# Side-chain changes in a minibinder for chorismate mutase

Target, chorismate mutase: MTDILAPEDCTTMIEVRAGVDALDEQIVTLLGRRMRYMDAAARIKTTRGAVRDEARKAQVIDNAAAVAARVGVPPALVRALYEQLVEGSIAYEFDKFDAR

Starting binder: GSSGSGSGEFDEEAWKEFLKLADEAIDRKKATPEEVEKALKLADKAMDSALAAAGEDDDDFVADVIDQAVTNAIFVVILPYS

Predicted starting complex, target first:
Amino acid sequence: MTDILAPEDCTTMIEVRAGVDALDEQIVTLLGRRMRYMDAAARIKTTRGAVRDEARKAQVIDNAAAVAARVGVPPALVRALYEQLVEGSIAYEFDKFDAR
Amino acid sequence: GSSGSGSGEFDEEAWKEFLKLADEAIDRKKATPEEVEKALKLADKAMDSALAAAGEDDDDFVADVIDQAVTNAIFVVILPYS
């Protein structure tokens, strides 16, 4: 049985950890899908300068913070997480672009 | 292949349905397990079709679909179940 209990239904730390682990796996899977786009972008772009787009970065972070506010997650936390995500993705794309 | 329709088209219906489902769940601040599963499937369909449909002129469009789908799907996934 692979059912995950809602937070309010958990009565043991085993159940809590199972729930958190399942959420983390779903989140990382989505981030992996996003990273495959970085692979594609690095393959397609013809100049190093095209890899970094500060206006795009700001748009992605602002959108994530706005959604965070709507669901009741601290926007400052999400801005910090997405700063790392976006900068890490840019660095990853540079590495793929530069690969020999 | 030079086909202009059939396979390789962006699934605009899946995209619109995903955005609606995600937006409603986010505003409600909760989702059922069935809504989460449906949202993830719709996000996959939209992203896969955007990548498949992308030509050399579609970089910004594909990036926008992927960024929105991933962000909204993450926030739907973390919503409290009911």

Every structure and outcome described here is computed, and none comes from measurement.

## The binder's first and third helices

The first mutant is Asp23Asn + Ile26Trp. Binder Asp23 forms a salt bridge and backbone hydrogen bond with target Arg70, while Ile26 rests against target Arg70 and Val71. The mutant is predicted to roughly match the starting design, which remains the running best. Its placement on the target is too uncertain to reveal new contacts.

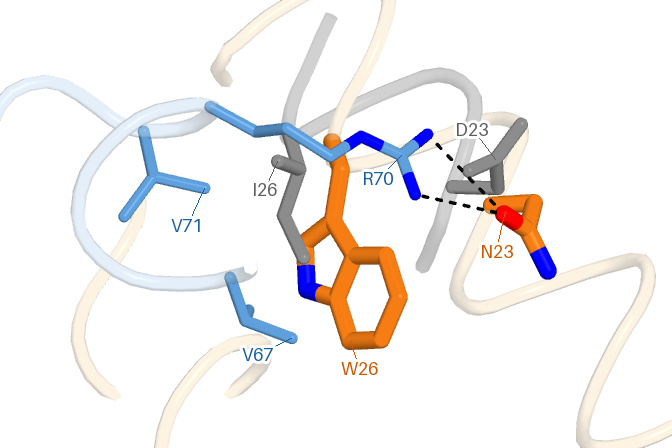
Asp23Asn + Ile26Trp, with old side chains gray, new ones orange, and target Val67, Arg70 and Val71 blue. In every panel, a dashed line is a polar contact in that particular model; only those that persist from model to model count as bonds in the text.

Asp64Phe + Ile66Leu replaces an aspartate paired with target Arg56 and an isoleucine touching target Arg34 and Tyr37. The pair is likely detrimental to binding. No reliable arrangement emerges, though phenylalanine's inability to form a salt bridge may contribute.

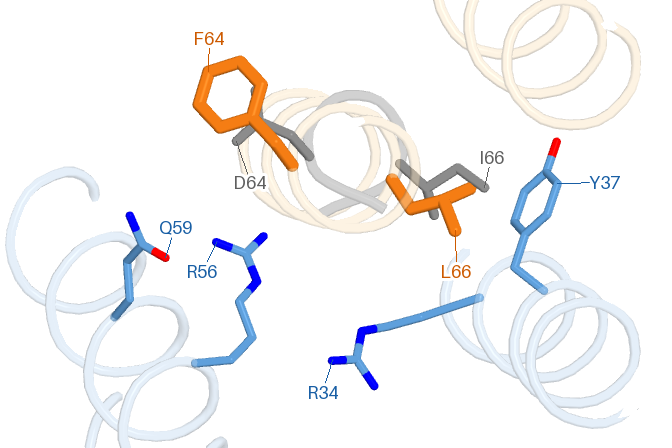
Asp64Phe + Ile66Leu beside target Arg34, Tyr37 and Arg56.

Ile26Trp + Ile66Phe + Ile74Leu alters isoleucines that meet, respectively, target Arg70 and Val71, Arg34 and Tyr37, and Ile27 and Leu30. The complex is expected to form less readily. Its geometry is unresolved, and no single change can be blamed.

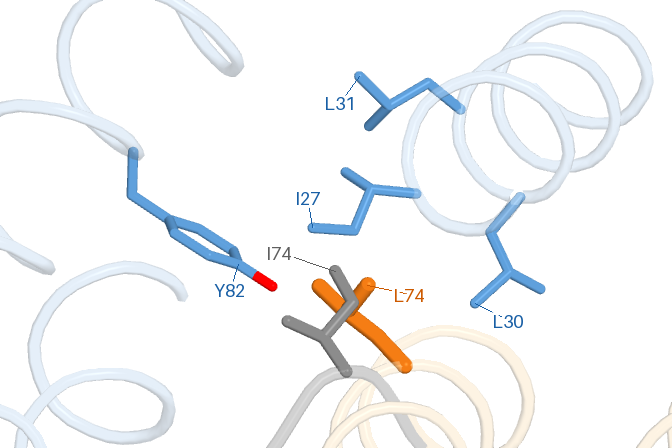
Ile74Leu near target Ile27, Leu30 and Tyr82.

Next comes Asp23Gln + Lys29Trp + Phe75Asn. Binder Asp23 and Lys29 bond with target Arg70, while Phe75 nestles among target Val67, Ala68, Val71, Val73 and Val78. Predicted affinity decreases. The new contacts are uncertain, but a small, polar asparagine probably suits that hydrophobic patch poorly.

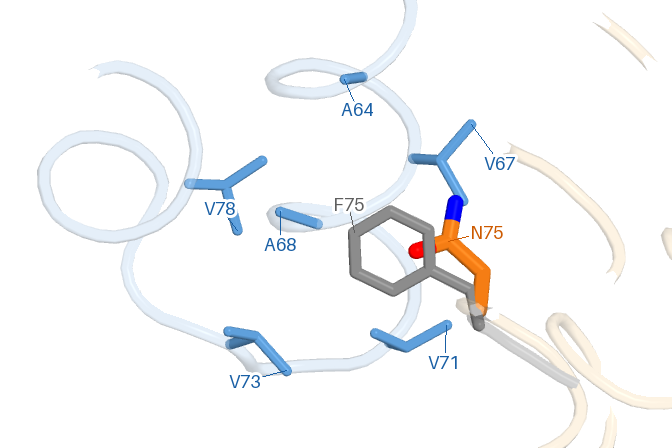
Phe75Asn, laid onto the earlier design's pose, among target Val67, Val71, Val73 and Val78.

In Lys29Tyr + Ile66Met, the original loop lysine touches target Val71 and hydrogen-bonds to the backbone of target Arg70; the isoleucine meets target Arg34 and Tyr37. These changes weaken modelled binding, with no dependable structure to explain why. Every replacement of binder Ile66 has fared poorly, though always alongside other changes.

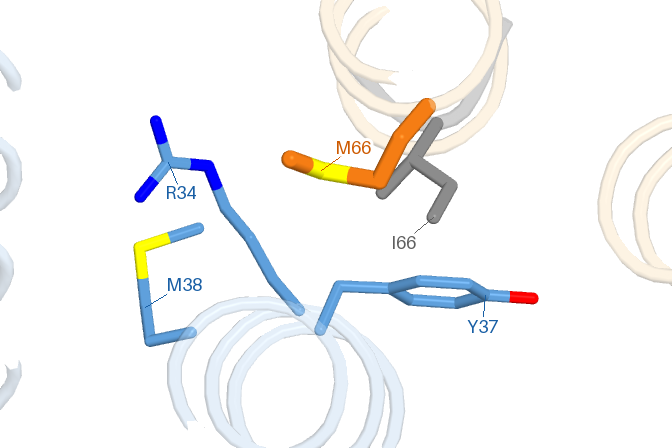
Ile66Met beside target Arg34, Tyr37 and Met38.

Ile26Phe + Val77Ile enlarges side chains that touch target Arg70 and Val71, and target Gln26, respectively. Predicted binding strength grows, and this mutant becomes the running best. Both keep their partners, while Phe26 also reaches target Val67 and Ile77 reaches target Ile27. Burying more nonpolar surface may help at either site.

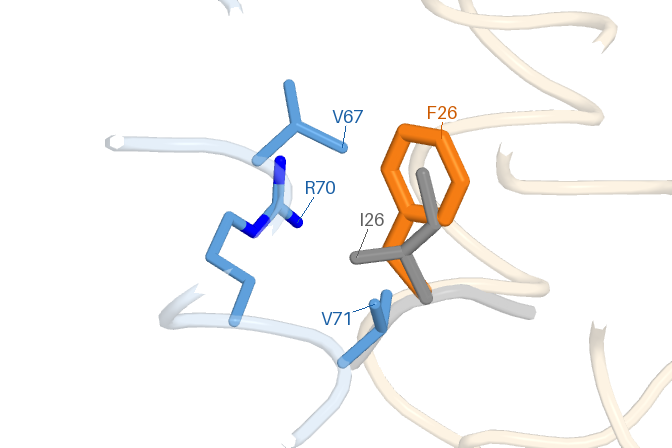
Ile26Phe against target Val67, Arg70 and Val71.

## The edges of the interface

Asp60Ser + Pro80Gln changes binder residues with no lasting target contact. This mutant is predicted to underperform the running best. Gln80 now touches target Leu23, but binder Tyr81 leaves target Ala6. Removing proline's rigid ring may rearrange the tail, though that need not explain the decline.

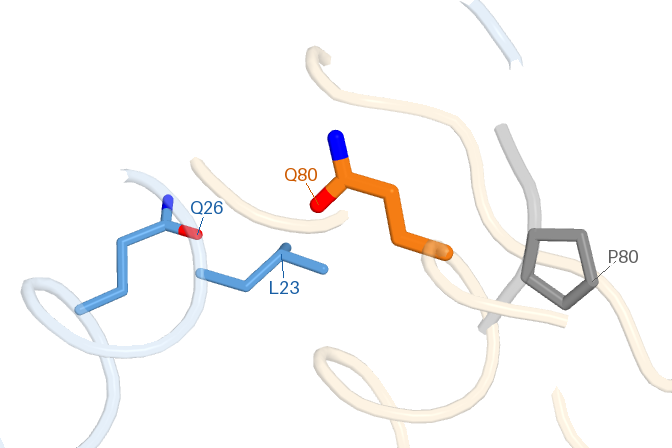
Pro80Gln near target Leu23 and Gln26.

Ala63Trp + Pro80Gln combines that tail change with replacement of an alanine that only grazes target Arg56. The expected effect on binding is unfavorable. Trp63 spreads across target Tyr37, Met38, Ala41 and Arg56, and Gln80 hydrogen-bonds to target Gln26. However, binder Val70 and Tyr81 lose target Leu30 and Ala6, respectively, so local gains may cost fit elsewhere.

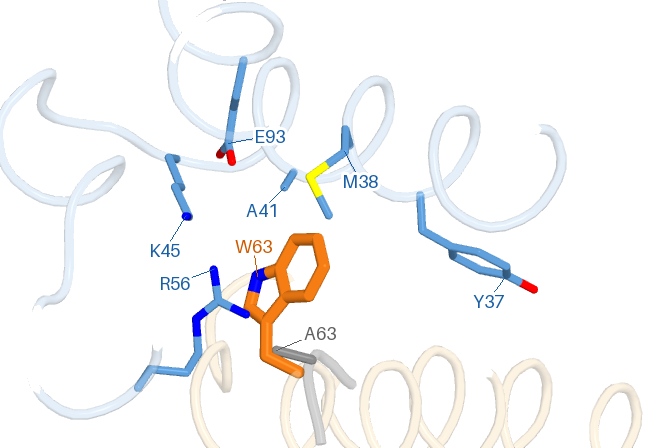
Ala63Trp among target Tyr37, Met38, Ala41 and Arg56.

Leu40Met + Lys41Glu lies in the binder's second helix, where Leu40 touches target Leu30 and Lys41 has no steady partner. The complex is predicted to form less readily. Met40 keeps the same neighbor and Glu41 gains none, leaving the result unexplained.

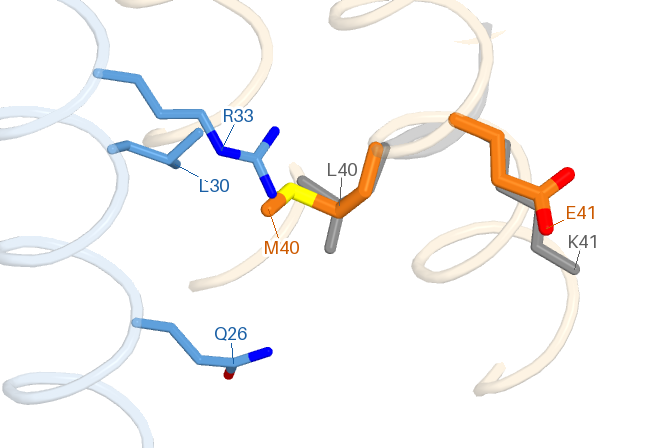
Leu40Met + Lys41Glu near target Gln26, Leu30 and Arg33.

## The face of the third helix

Ala73Leu + Leu79Tyr enlarges residues lying against target Leu30 and Val71, respectively. Affinity is expected to fall sharply. The mutant cannot be placed reliably; one possibility is that these sites lack room for larger side chains.

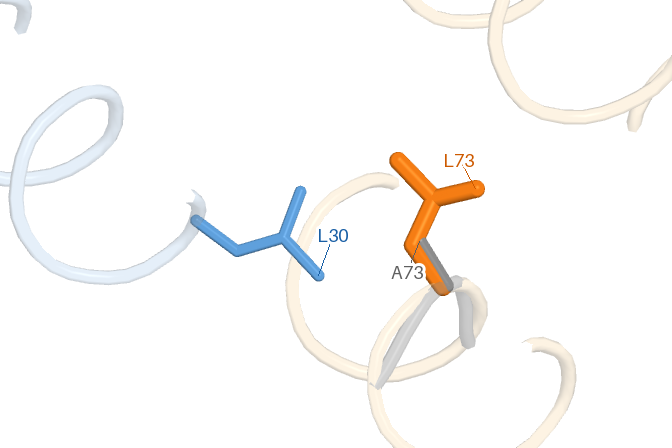
Ala73Leu beside target Leu30.

In Val70Leu + Thr71Leu, the original valine contacts target Leu30 and Arg34. The threonine touches target Ala64 and Tyr82, hydrogen-bonding to the latter. The changes greatly weaken predicted binding. New contacts are unclear, but leucine lacks threonine's hydroxyl, and extra bulk could crowd either position.

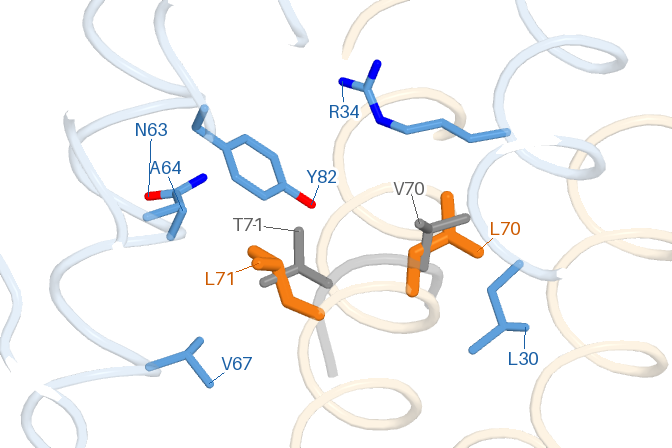
Val70Leu + Thr71Leu near target Leu30, Arg34, Ala64 and Tyr82.

Asp67Ala + Asn72Asp removes an aspartate that forms salt bridges with target Arg34 and Arg56 and touches target Val60; the asparagine merely brushes target Val67. Computed binding strength shrinks. Although the geometry is uncertain, losing the negative charge between the arginines is a plausible cause.

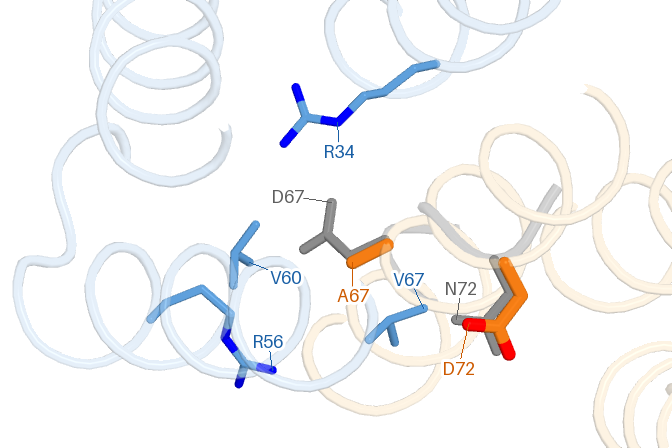
Asp67Ala + Asn72Asp with target Arg34, Arg56, Val60 and Val67.

## The second helix and surrounding contacts

Leu40Met + Asp60Ser + Pro80Gln revisits positions where only the leucine has a steady partner, target Leu30. This binder is predicted to fall short of the running best. Met40 retains that contact, Ser60 and Gln80 add none, and binder Tyr81 again leaves target Ala6. The responsible change is unclear.

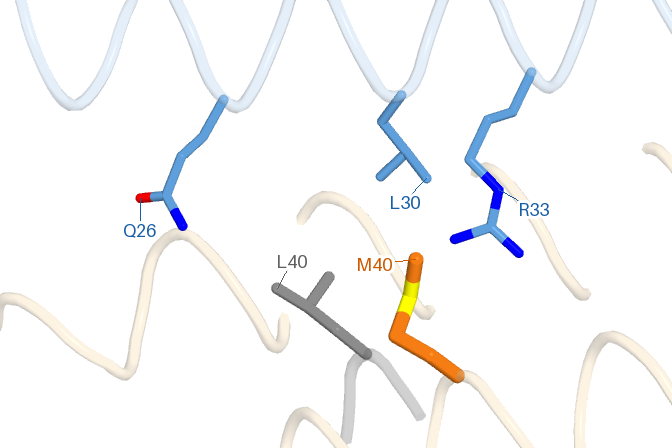
Leu40Met near target Gln26, Leu30 and Arg33.

Phe26Ile + Asp48Glu reverts the ring touching target Val67, Arg70 and Val71, and lengthens an acid paired with target Arg33. This is likely harmful to binding. Ile26 keeps the same neighbors, but Glu48 loses the salt bridge. Binder Asp23 also loses its backbone hydrogen bond to target Arg70, and Phe75 leaves target Val73. Preserving charge may not suffice when reach changes, although the reversion could also be responsible.

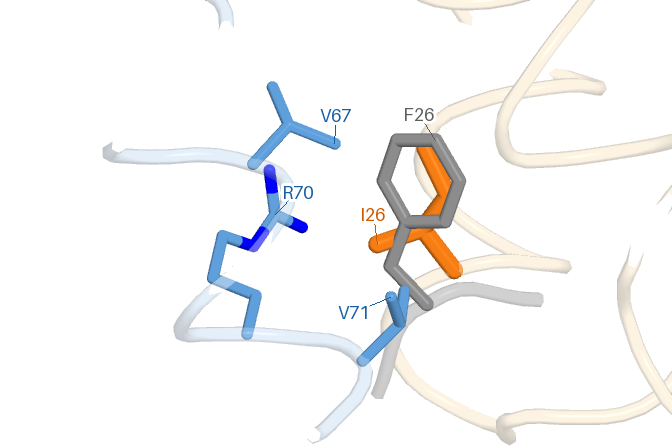
Phe26Ile against target Val67, Arg70 and Val71.

Met47Tyr + Asp67Tyr replaces a methionine skimming target Arg33 and the aspartate bridging target Arg34 and Arg56. The complex is expected to form far less readily. No trustworthy arrangement results, but both mutants lacking Asp67 fare poorly, suggesting that its charge matters.

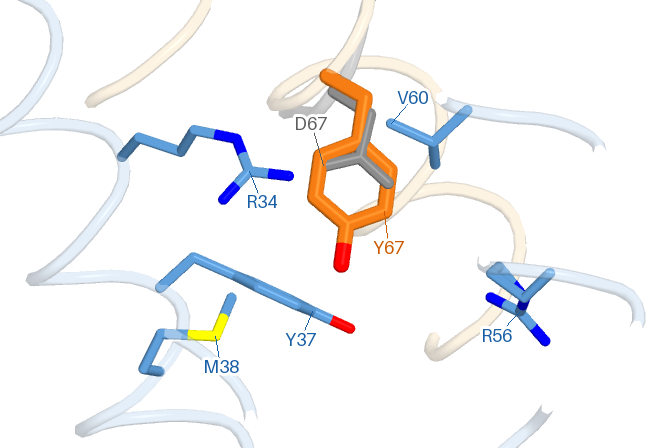
Asp67Tyr among target Arg34, Tyr37, Arg56 and Val60.

## The loops and neighboring helices

Lys29Asp + Ile77Leu changes the lysine bonded to target Arg70's backbone and the isoleucine against target Gln26 and Ile27. Predicted affinity drops steeply. The contacts are unresolved, but aspartate's side chain cannot donate lysine's hydrogen bond, and leucine's different branching may fit poorly.

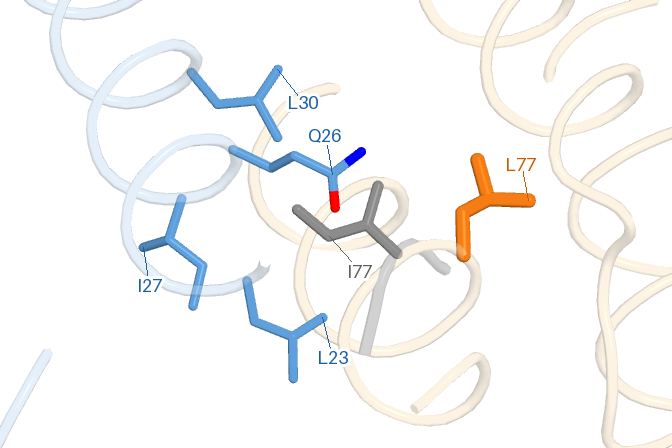
Ile77Leu near target Leu23, Gln26, Ile27 and Leu30.

Ile74Phe + Pro80Gln replaces an isoleucine touching target Ile27 and Leu30, plus the unengaged tail proline. The changes greatly strengthen predicted binding, giving a new running best. Phe74 rests on target Ile27, and Gln80 hydrogen-bonds to target Gln26. Binder Ala63, Phe75 and Ile77 gain packing with target Arg56, Ala64 and Leu30, respectively, while binder Leu40, Ile77 and Tyr81 lose it with target Leu30, Ile27 and Ala6. Since earlier Gln80 mutants fare poorly, the ring may drive this resettling, but it is never tested alone.

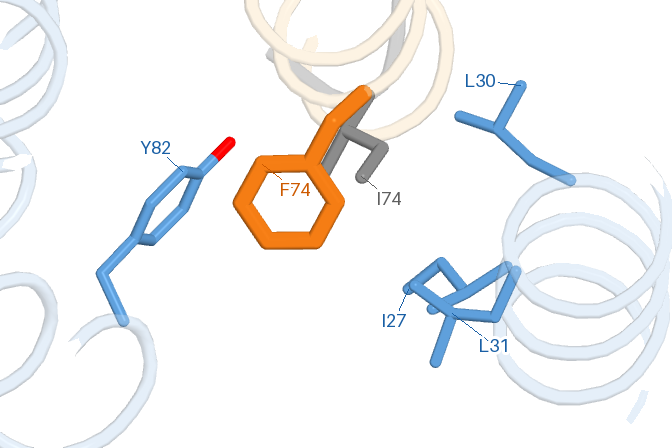
Ile74Phe among target Ile27, Leu30, Leu31 and Tyr82.

Leu40Met + Asp60Ser acts on a leucine now only grazing target Leu30 and an aspartate near the similarly charged target Asp53. Modelled binding strength shrinks. Met40 remains marginal, and Ser60 has no steady partner. Relieving repulsion should help, so these contacts do not explain the outcome.

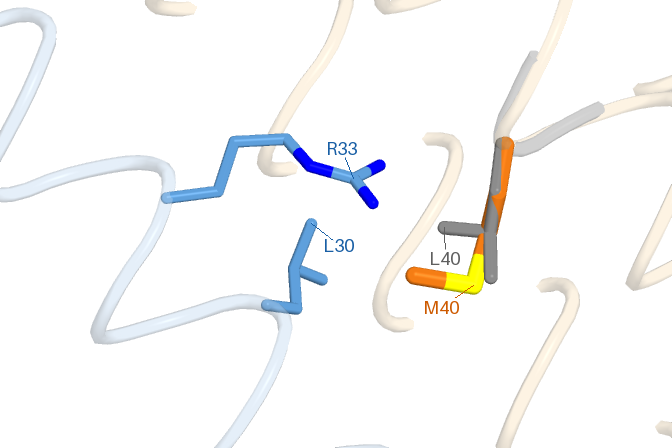
Leu40Met beside target Leu30 and Arg33.

Asp44Glu + Glu56His + Ala63Trp alters, respectively, a salt bridge to target Arg33, a loop contact with target Thr46, and packing against target Arg56. This mutant is predicted to outperform the running best and replaces it. Glu44 and His56 touch the target only lightly, while Trp63 lies against target Ala41 and Arg56. Binder Ile77 regains target Ile27, Gln80 reaches target Leu23, and Asp60 no longer sits near target Asp53. Tryptophan's broad surface may help, but its earlier result suggests that any benefit depends on the surrounding sequence.

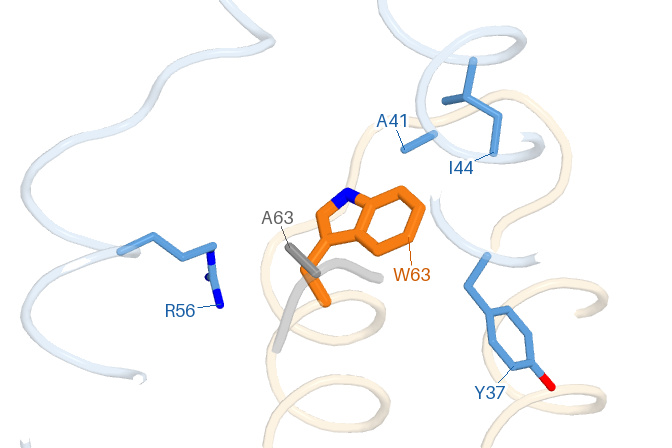
Ala63Trp near target Tyr37, Ala41, Ile44 and Arg56.

## The whole interface

The overall best carries Ile26Phe + Asp44Glu + Glu56His + Ala63Trp + Ile74Phe + Val77Ile + Pro80Gln. Its interface is confidently modelled, and it is predicted to bind far better than the start.

Final binder: GSSGSGSGEFDEEAWKEFLKLADEAFDRKKATPEEVEKALKLAEKAMDSALAAAGHDDDDFVWDVIDQAVTNAFFVIILQYS

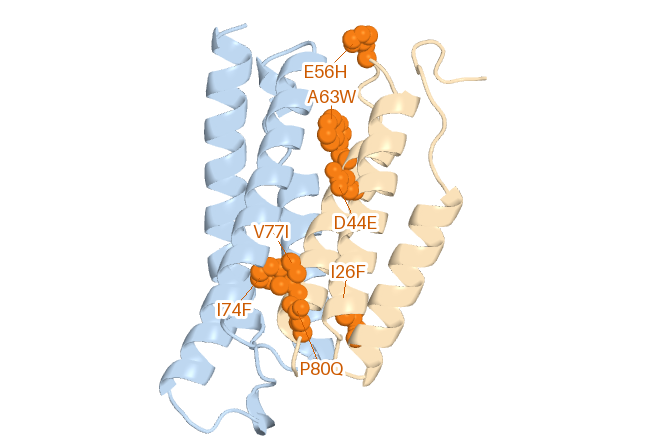
The final complex, with the target pale blue, the binder pale orange and changed side chains as orange spheres.

The predictions favor a binder with a largely hydrophobic third-helix face: Phe74 against target Ile27 and Tyr82, Phe75 in the valine-rich patch, and Ile77 beside target Ile27 and Leu30. Binder Phe26 and Trp63 extend the aromatic packing toward target Val67 and Ala41, although each arrives with other changes.

They also favor polar partners around this core. Binder Asp23 and Asp27 pair with target Arg70, and binder Asp60, Asp64 and Asp67 with target Arg56. Binder Thr71 and Gln80 hydrogen-bond to target Tyr82 and Gln26, respectively.

Judging from combined changes, the predictions favor keeping binder Lys29, Leu40 and Ile66. They argue against removing the acids facing target Arg56, making binder position 75 polar, or adding bulk at binder positions 70, 71, 73 and 79.